Fitting a minibinder to translation initiation factor IF-2 subunit beta

A protein surface that mixes oily side chains with charges of both signs poses a double problem: a binder must cover the former without stranding the latter away from water. The site on translation initiation factor IF-2 subunit beta, from the DPANN group of archaea, was such a surface. All structures and binding outcomes described here were computed, and none was measured experimentally.

Target sequence: MVWNYTYDEMLERVYSQLPVSSKEEVRFELPQIKSVLSGNKTVVSNLPQLASTFRRSVEHLLKFMLRELATTGEQKGSEFVFVGKFRQEFLQDKINKYAKEFVLCHQCGKPDTNLLKEAATTFLICEACGARESLRTLK

Starting binder sequence: SSKEQKELLANIMKFEMMLKALKRRLIRMARRRPKLRKILMRMIRKVIRNLRIVRRLKRMLQRMMKNGDDDPRMVRRIMRRLKRSMRDPV

In silico complex, binder last:
């Protein structure tokens, strides 16, 4: 049996049904981290929203960020506070690194993925193309 | 044949997986773009309809394979219905 459509072709059919002015807005774009410096600390206001956009737990994203920043942090209400002065651009690079490593499919580039833990191994499962790849486990 | 049935099942499962991913993406798009909700919900309903069809085809084929039933007319019918869904997924 010959497969006549790819996931990308289905998405393009979706985009073609949308108003022209909306096509660019609905295409995937990496989310932007919102942060401000507060003394010797960095306050991030939208970490849960970032995790939701990636379809990942806040805990997994936070664990990655703490290791990448080599620091500690705590939740204050709806915000997350990291010890250290980190510019927004530096944090954004880490968010983009997270997406590339743990969210985007390494075969097709689509963000429609999940993590599956089997025993001690974490797998990235792509729902768009069916790829399955082992990833490093965050400790 | 058994080989033909296995190949058909693999294609059904692949298409089912793609429809599920598309459904999730459309729901996420609808949540982020309230102005587009009506058109996106129409697409979501069509994807759900196709998922229902594909899951029924999967169950029919799995039942045939379990019972050792190698009916080429039924395999052709399943294949024809799968192709119709694949031509109009959303």

The binder had 90 residues and three helices. Its first helix laid Phe15, Met18, Leu22 and Leu26 along the target helix bearing Tyr7, Met10 and Val14, while its Arg24, Arg25 and Arg28 reached toward the target's Asp112 and Glu127. Each mutant was made from, and compared with, the working design, meaning the best binder so far. Substitutions always refer to the binder.

P89I, in the binder's C-terminal loop, left predicted affinity essentially unchanged. Proline had rested against the target's Met10 and Arg13, and isoleucine kept Met10 while exchanging Arg13 for Tyr5. One nonpolar contact apparently stood in for another, and proline was retained.

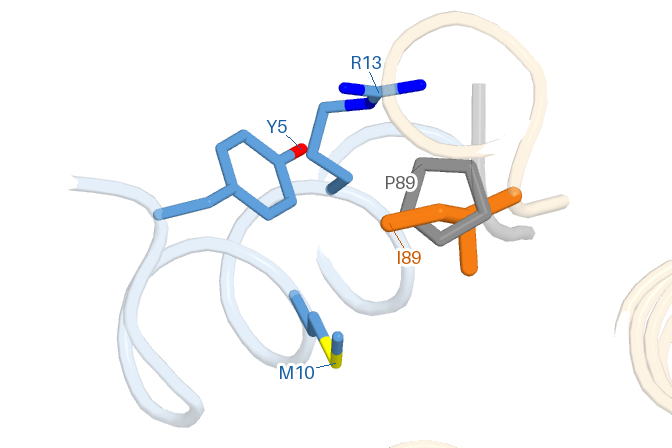
P89I beside target Tyr5, Met10 and Arg13, with the old side chain in gray, the new one in orange and target residues in blue. Throughout, dashed lines are the polar contacts of just the one model drawn; the text goes by what most predictions agree on, which may be fewer bonds.

L22Y + R28K + L36H gave a poorer predicted binder. Leu22, in the first helix, had lain against target Tyr7 and Met10, Arg28 had paired with target Asp112, and the loop residue Leu36 had covered target Pro19 and Ser22. The mutant could not be placed reliably on the target. Larger or more polar rings may have fitted the leucine sites badly, but the three effects could not be separated.

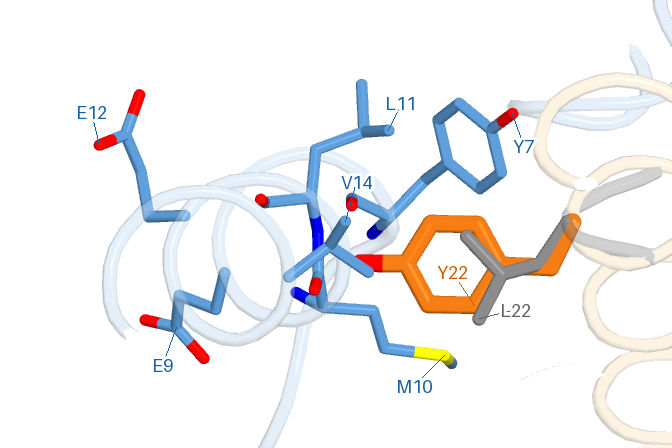
L22Y, overlaid on the earlier pose, near target Tyr7, Met10, Leu11 and Val14.

L19M made no appreciable difference to predicted affinity. In the first helix, leucine had only grazed the target's Met10, whereas the longer methionine settled against it. This added contact brought no evident gain and was not kept.

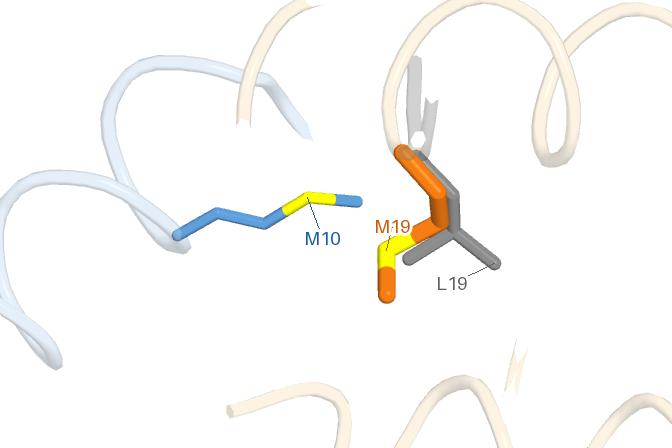
L19M next to target Met10.

With M18Q + L36Y + L82V, predicted binding also stayed level. Glutamine, similar to methionine in length and flexibility, still met target Tyr7 and Met10. Tyr36 extended the loop's reach to target Glu25 and Val26 and hydrogen-bonded to the glutamate, while Val82 in the third helix touched target Trp3. These gains may have offset the cost of a polar amide in an oily site. The starting sequence remained the working design.

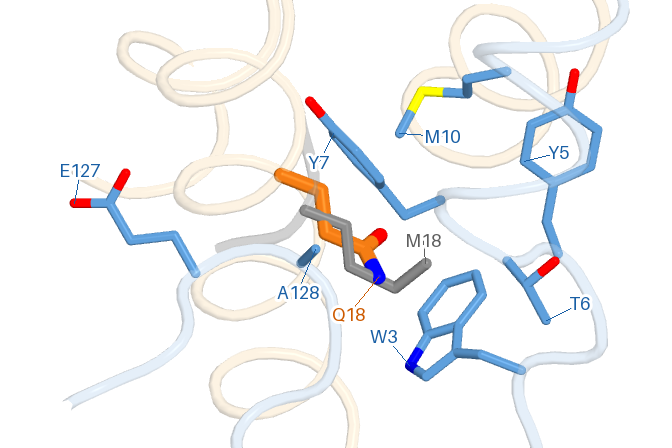
M18Q among target Trp3, Tyr7 and Met10.

M18L + A21L + M29L, all in the first helix, was expected to neither enhance nor reduce affinity. Each leucine preserved its predecessor's contacts, with Leu18 adding target Thr6, Leu21 adding target Ala128, and Leu29 staying on target Val26. Leucine thus seemed acceptable at these positions, but the set was not adopted.

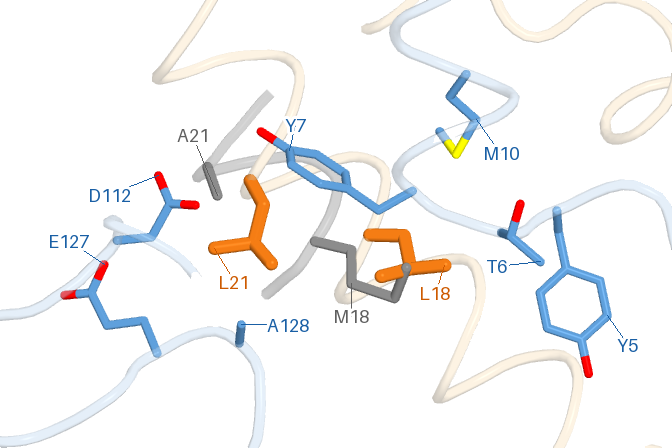
M18L and A21L near target Thr6, Tyr7, Met10, Glu127 and Ala128.

R24K was about as good a predicted binder as the working design. Arginine had formed a salt bridge with the target's Glu127 but had also stood near its positively charged Arg55. Lysine made no lasting contact, so an attraction and a repulsion may have vanished together. Arginine stayed.

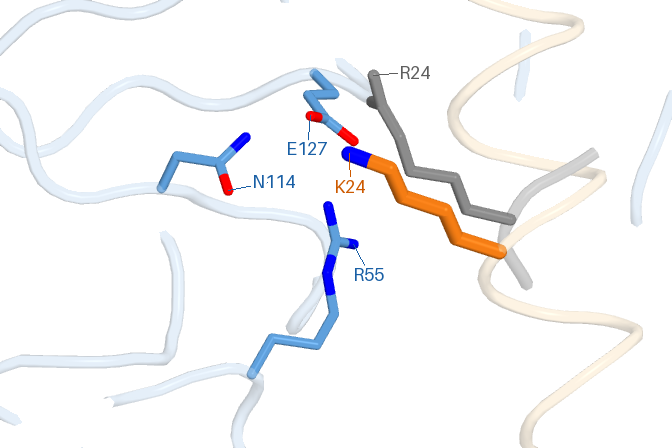
R24K with target Arg55, Asn114 and Glu127.

R24S + R25I was expected to reduce affinity. It removed both the Glu127 salt bridge and the contacts of binder Arg25, which had lain along target Leu11 and paired with target Asp112. No dependable pose emerged. Since R24K had been tolerated, suspicion fell on position 25, although lysine had preserved a charge at position 24 that serine did not.

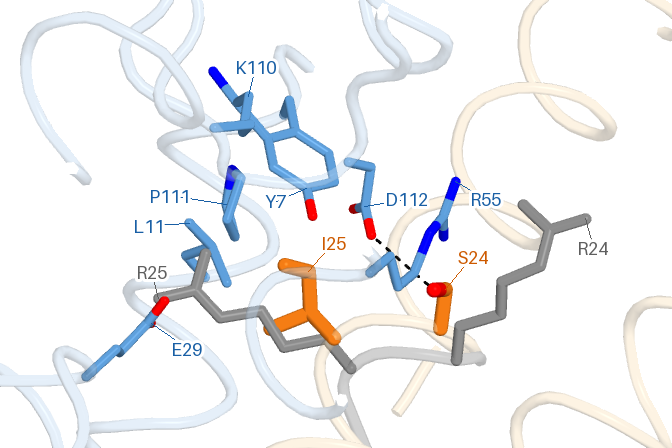
R25I and R24S near target Leu11, Arg55 and Asp112.

Predicted binding also weakened with R24I + M29E + R32Q, whose position on the target was uncertain. Besides losing Arg24, this mutant placed a carboxylate where Met29 had touched the target's Val26, and burying that charge would plausibly be costly. Binder Arg32, late in the first helix, had merely brushed target Thr53. No single substitution could be blamed.

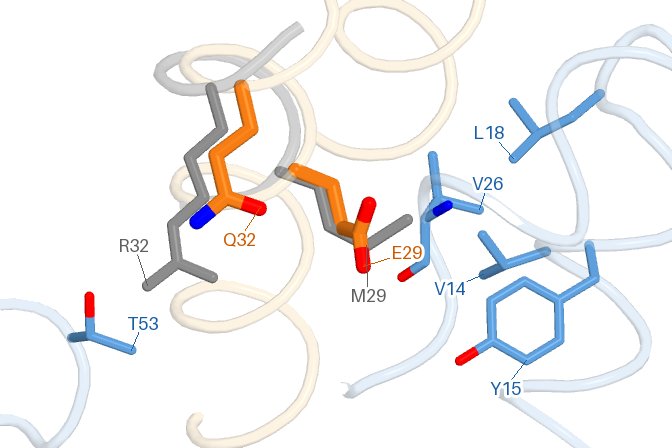
M29E and R32Q, overlaid on the earlier pose, near target Val14, Tyr15, Val26 and Thr53.

L40F, in the second helix, was expected to enhance affinity. Leucine had scarcely reached the target's Leu18, but phenylalanine pressed against both Leu18 and Val26, probably filling a hydrophobic space that had been left open. The gain came even though the salt bridges from binder Arg24 and Arg25 disappeared from this model. This mutant became the working design.

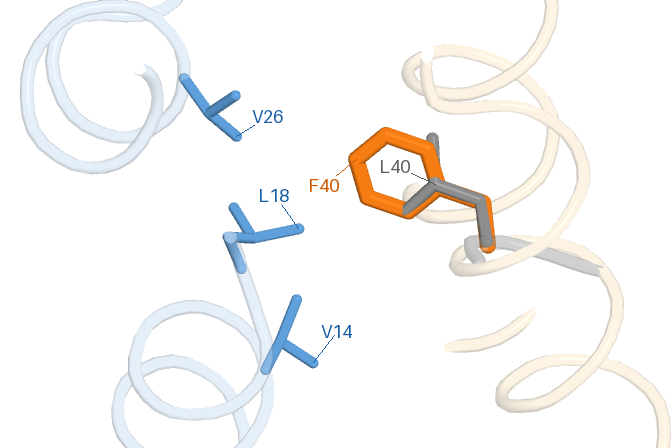
L40F with target Val14, Leu18 and Val26, the old binder overlaid on the new pose.

R42Y + K83V + D88Q proved a poorer predicted binder and was set aside. Tyr42 in the second helix lost arginine's faint contact with target Gln17, Val83 in the third touched target Met1 and Trp3 as lysine had, and Gln88 remained marginal to target Arg13. These small local changes explained little. Elsewhere, however, binder Val90 lost its backbone hydrogen bond to Gln17, and binder Arg33 and Ile39 lost target Val26 and Pro19, respectively, suggesting a looser fit.

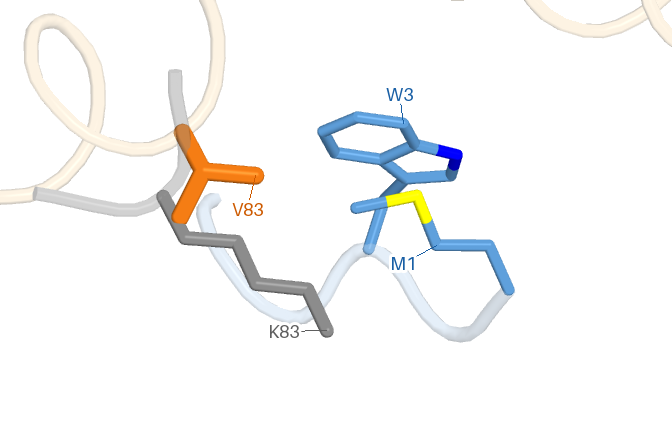
K83V beside target Met1 and Trp3.

A21G + R28D + R32M, along the first helix, yielded a better predicted binder. Where alanine had leaned on target Tyr7, glycine made a backbone hydrogen bond to it. Arg28, by then paired with target Glu29, gave way to an aspartate that formed a salt bridge with target Arg55. Met32 traded a hydrogen bond to the backbone of target Leu30 for nonpolar contact with target Val26. The charge reversal made chemical sense beside Arg55, but none of the three was tested alone. All were carried forward.

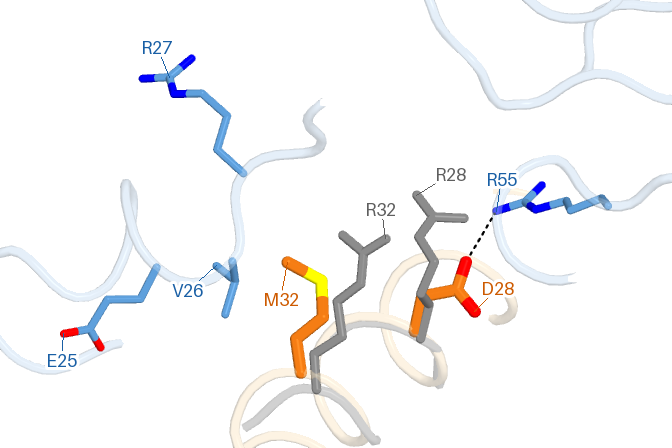
R32M and R28D near target Val26 and Arg55, the old binder overlaid on the new pose.

L26V + M86S was likewise expected to enhance affinity, although both side chains shrank. Valine kept leucine's contact with target Val14, and serine, in the third helix, kept target Tyr5 while giving up Trp3. Meanwhile binder Leu22 gained target Leu11, and binder Met29 gained Val14. Less bulk may have let the first helix sit more snugly. The pair entered the working design together.

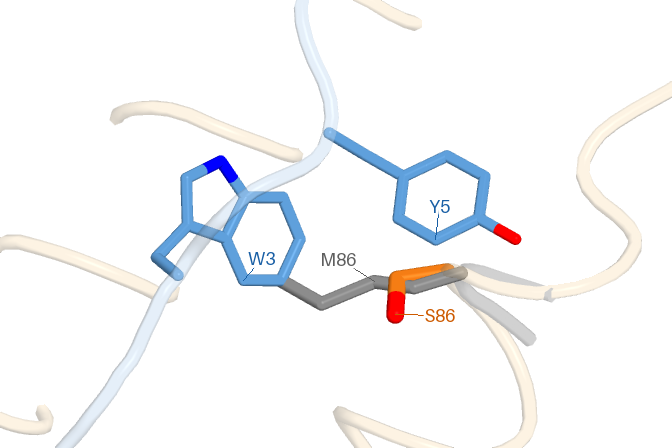
M86S beside target Trp3 and Tyr5.

M18F was expected to reduce affinity sharply. Methionine had nestled among the target's Trp3, Tyr7 and Met10, and with phenylalanine no reliable complex was obtained. Glutamine and leucine had been accommodated here in earlier combinations, so the likely obstacle was the size and rigidity of the ring. Met18 was retained.

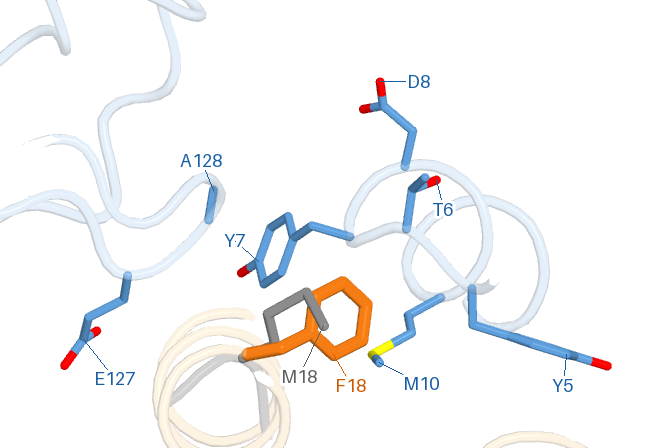
M18F, overlaid on the earlier pose, near target Tyr5, Thr6, Tyr7 and Met10.

R25K + R31A + V90F was a much poorer predicted binder, with no trustworthy pose. In the working design, Arg25 lay against target Leu11 and Pro111 and again paired with Asp112, while Arg31 only skimmed target Ser52. The terminal Val90 sat on target Arg13 and Val14, its backbone bonded to Gln17. Lysine may have replaced the broad guanidinium group poorly, or phenylalanine may have crowded the terminus.

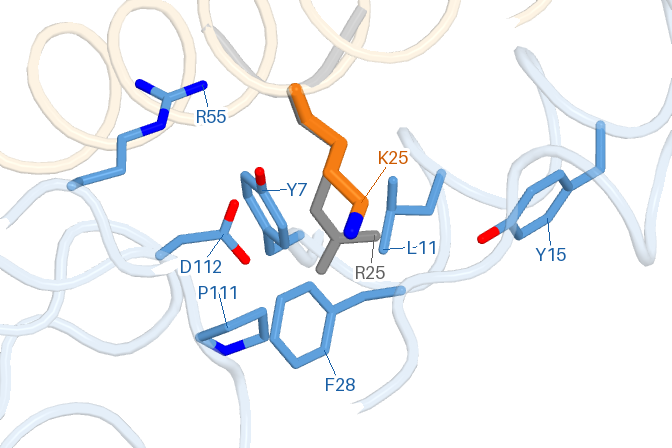
R25K, overlaid on the earlier pose, near target Leu11, Pro111 and Asp112.

Predicted affinity fell steeply with N11F + P89G, which also left the binder's placement in doubt. Asn11 in the first helix had touched target Trp3, and Pro89 had covered target Met10 and Arg13. A ring at position 11 might have clashed. Glycine, unlike the tolerated isoleucine, left position 89 without a side chain and probably loosened the tail.

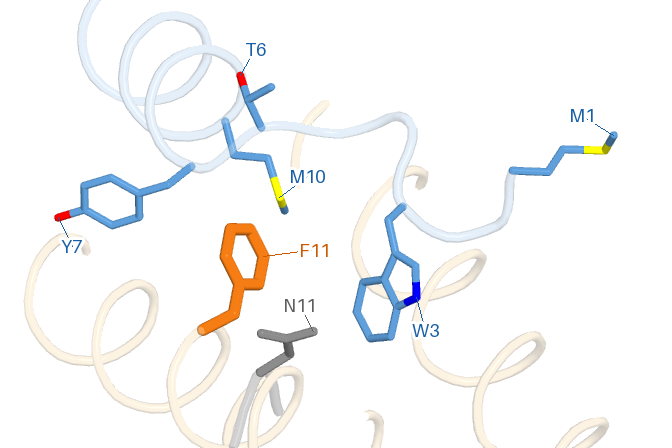
N11F near target Met1, Trp3 and Tyr7.

R24L + R87L was expected to reduce affinity. Leu24 still touched target Arg55 but lacked arginine's hydrogen bond to target Asn114 and its salt bridge to Glu127. Leu87, in the third helix, preserved the backbone hydrogen bond to target Arg13. The lost polar contacts at position 24 were a plausible cause, though unproven, particularly as lysine had earlier managed without the salt bridge.

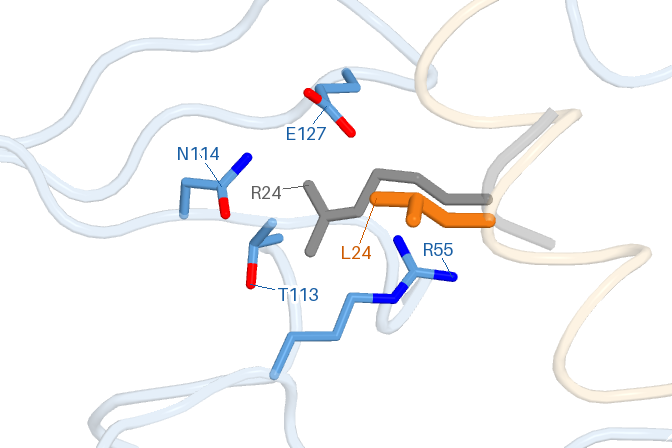
R24L with target Arg55, Asn114 and Glu127.

The best design therefore carried A21G + L26V + R28D + R32M + L40F + M86S. It was a far better predicted binder than the starting sequence, and its interface was modelled with confidence.

Final binder sequence: SSKEQKELLANIMKFEMMLKGLKRRVIDMARMRPKLRKIFMRMIRKVIRNLRIVRRLKRMLQRMMKNGDDDPRMVRRIMRRLKRSSRDPV

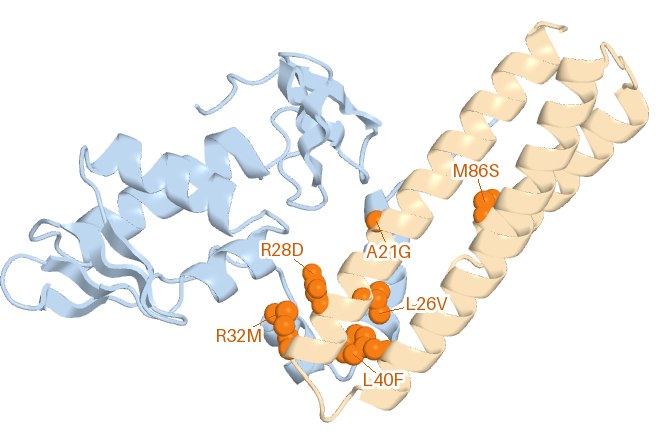
The final complex, with the target in pale blue, the binder in pale orange and the substituted side chains as orange spheres.

Overall, the predictions favored close nonpolar coverage of the target's Trp3, Tyr7, Met10, Leu11 and Val14 by moderately sized side chains, namely binder Met18, Leu22, Val26 and Met29, flanked by Phe15, Pro89 and Val90. An aromatic ring was favored at binder position 40, over target Leu18 and Val26, and disfavored at position 18. At the polar edge, the preferred arrangement had binder Arg24 near target Glu127, Arg25 near Asp112 and Asp28 near Arg55. Asp28, Gly21, Val26, Met32 and Ser86 were supported only in combination. The same caution applied to the other changes the predictions suggested avoiding: uncharged residues at position 24, replacement of Arg25, a carboxylate at 29, glycine at 89, and bulky rings at 11, 22 or 90.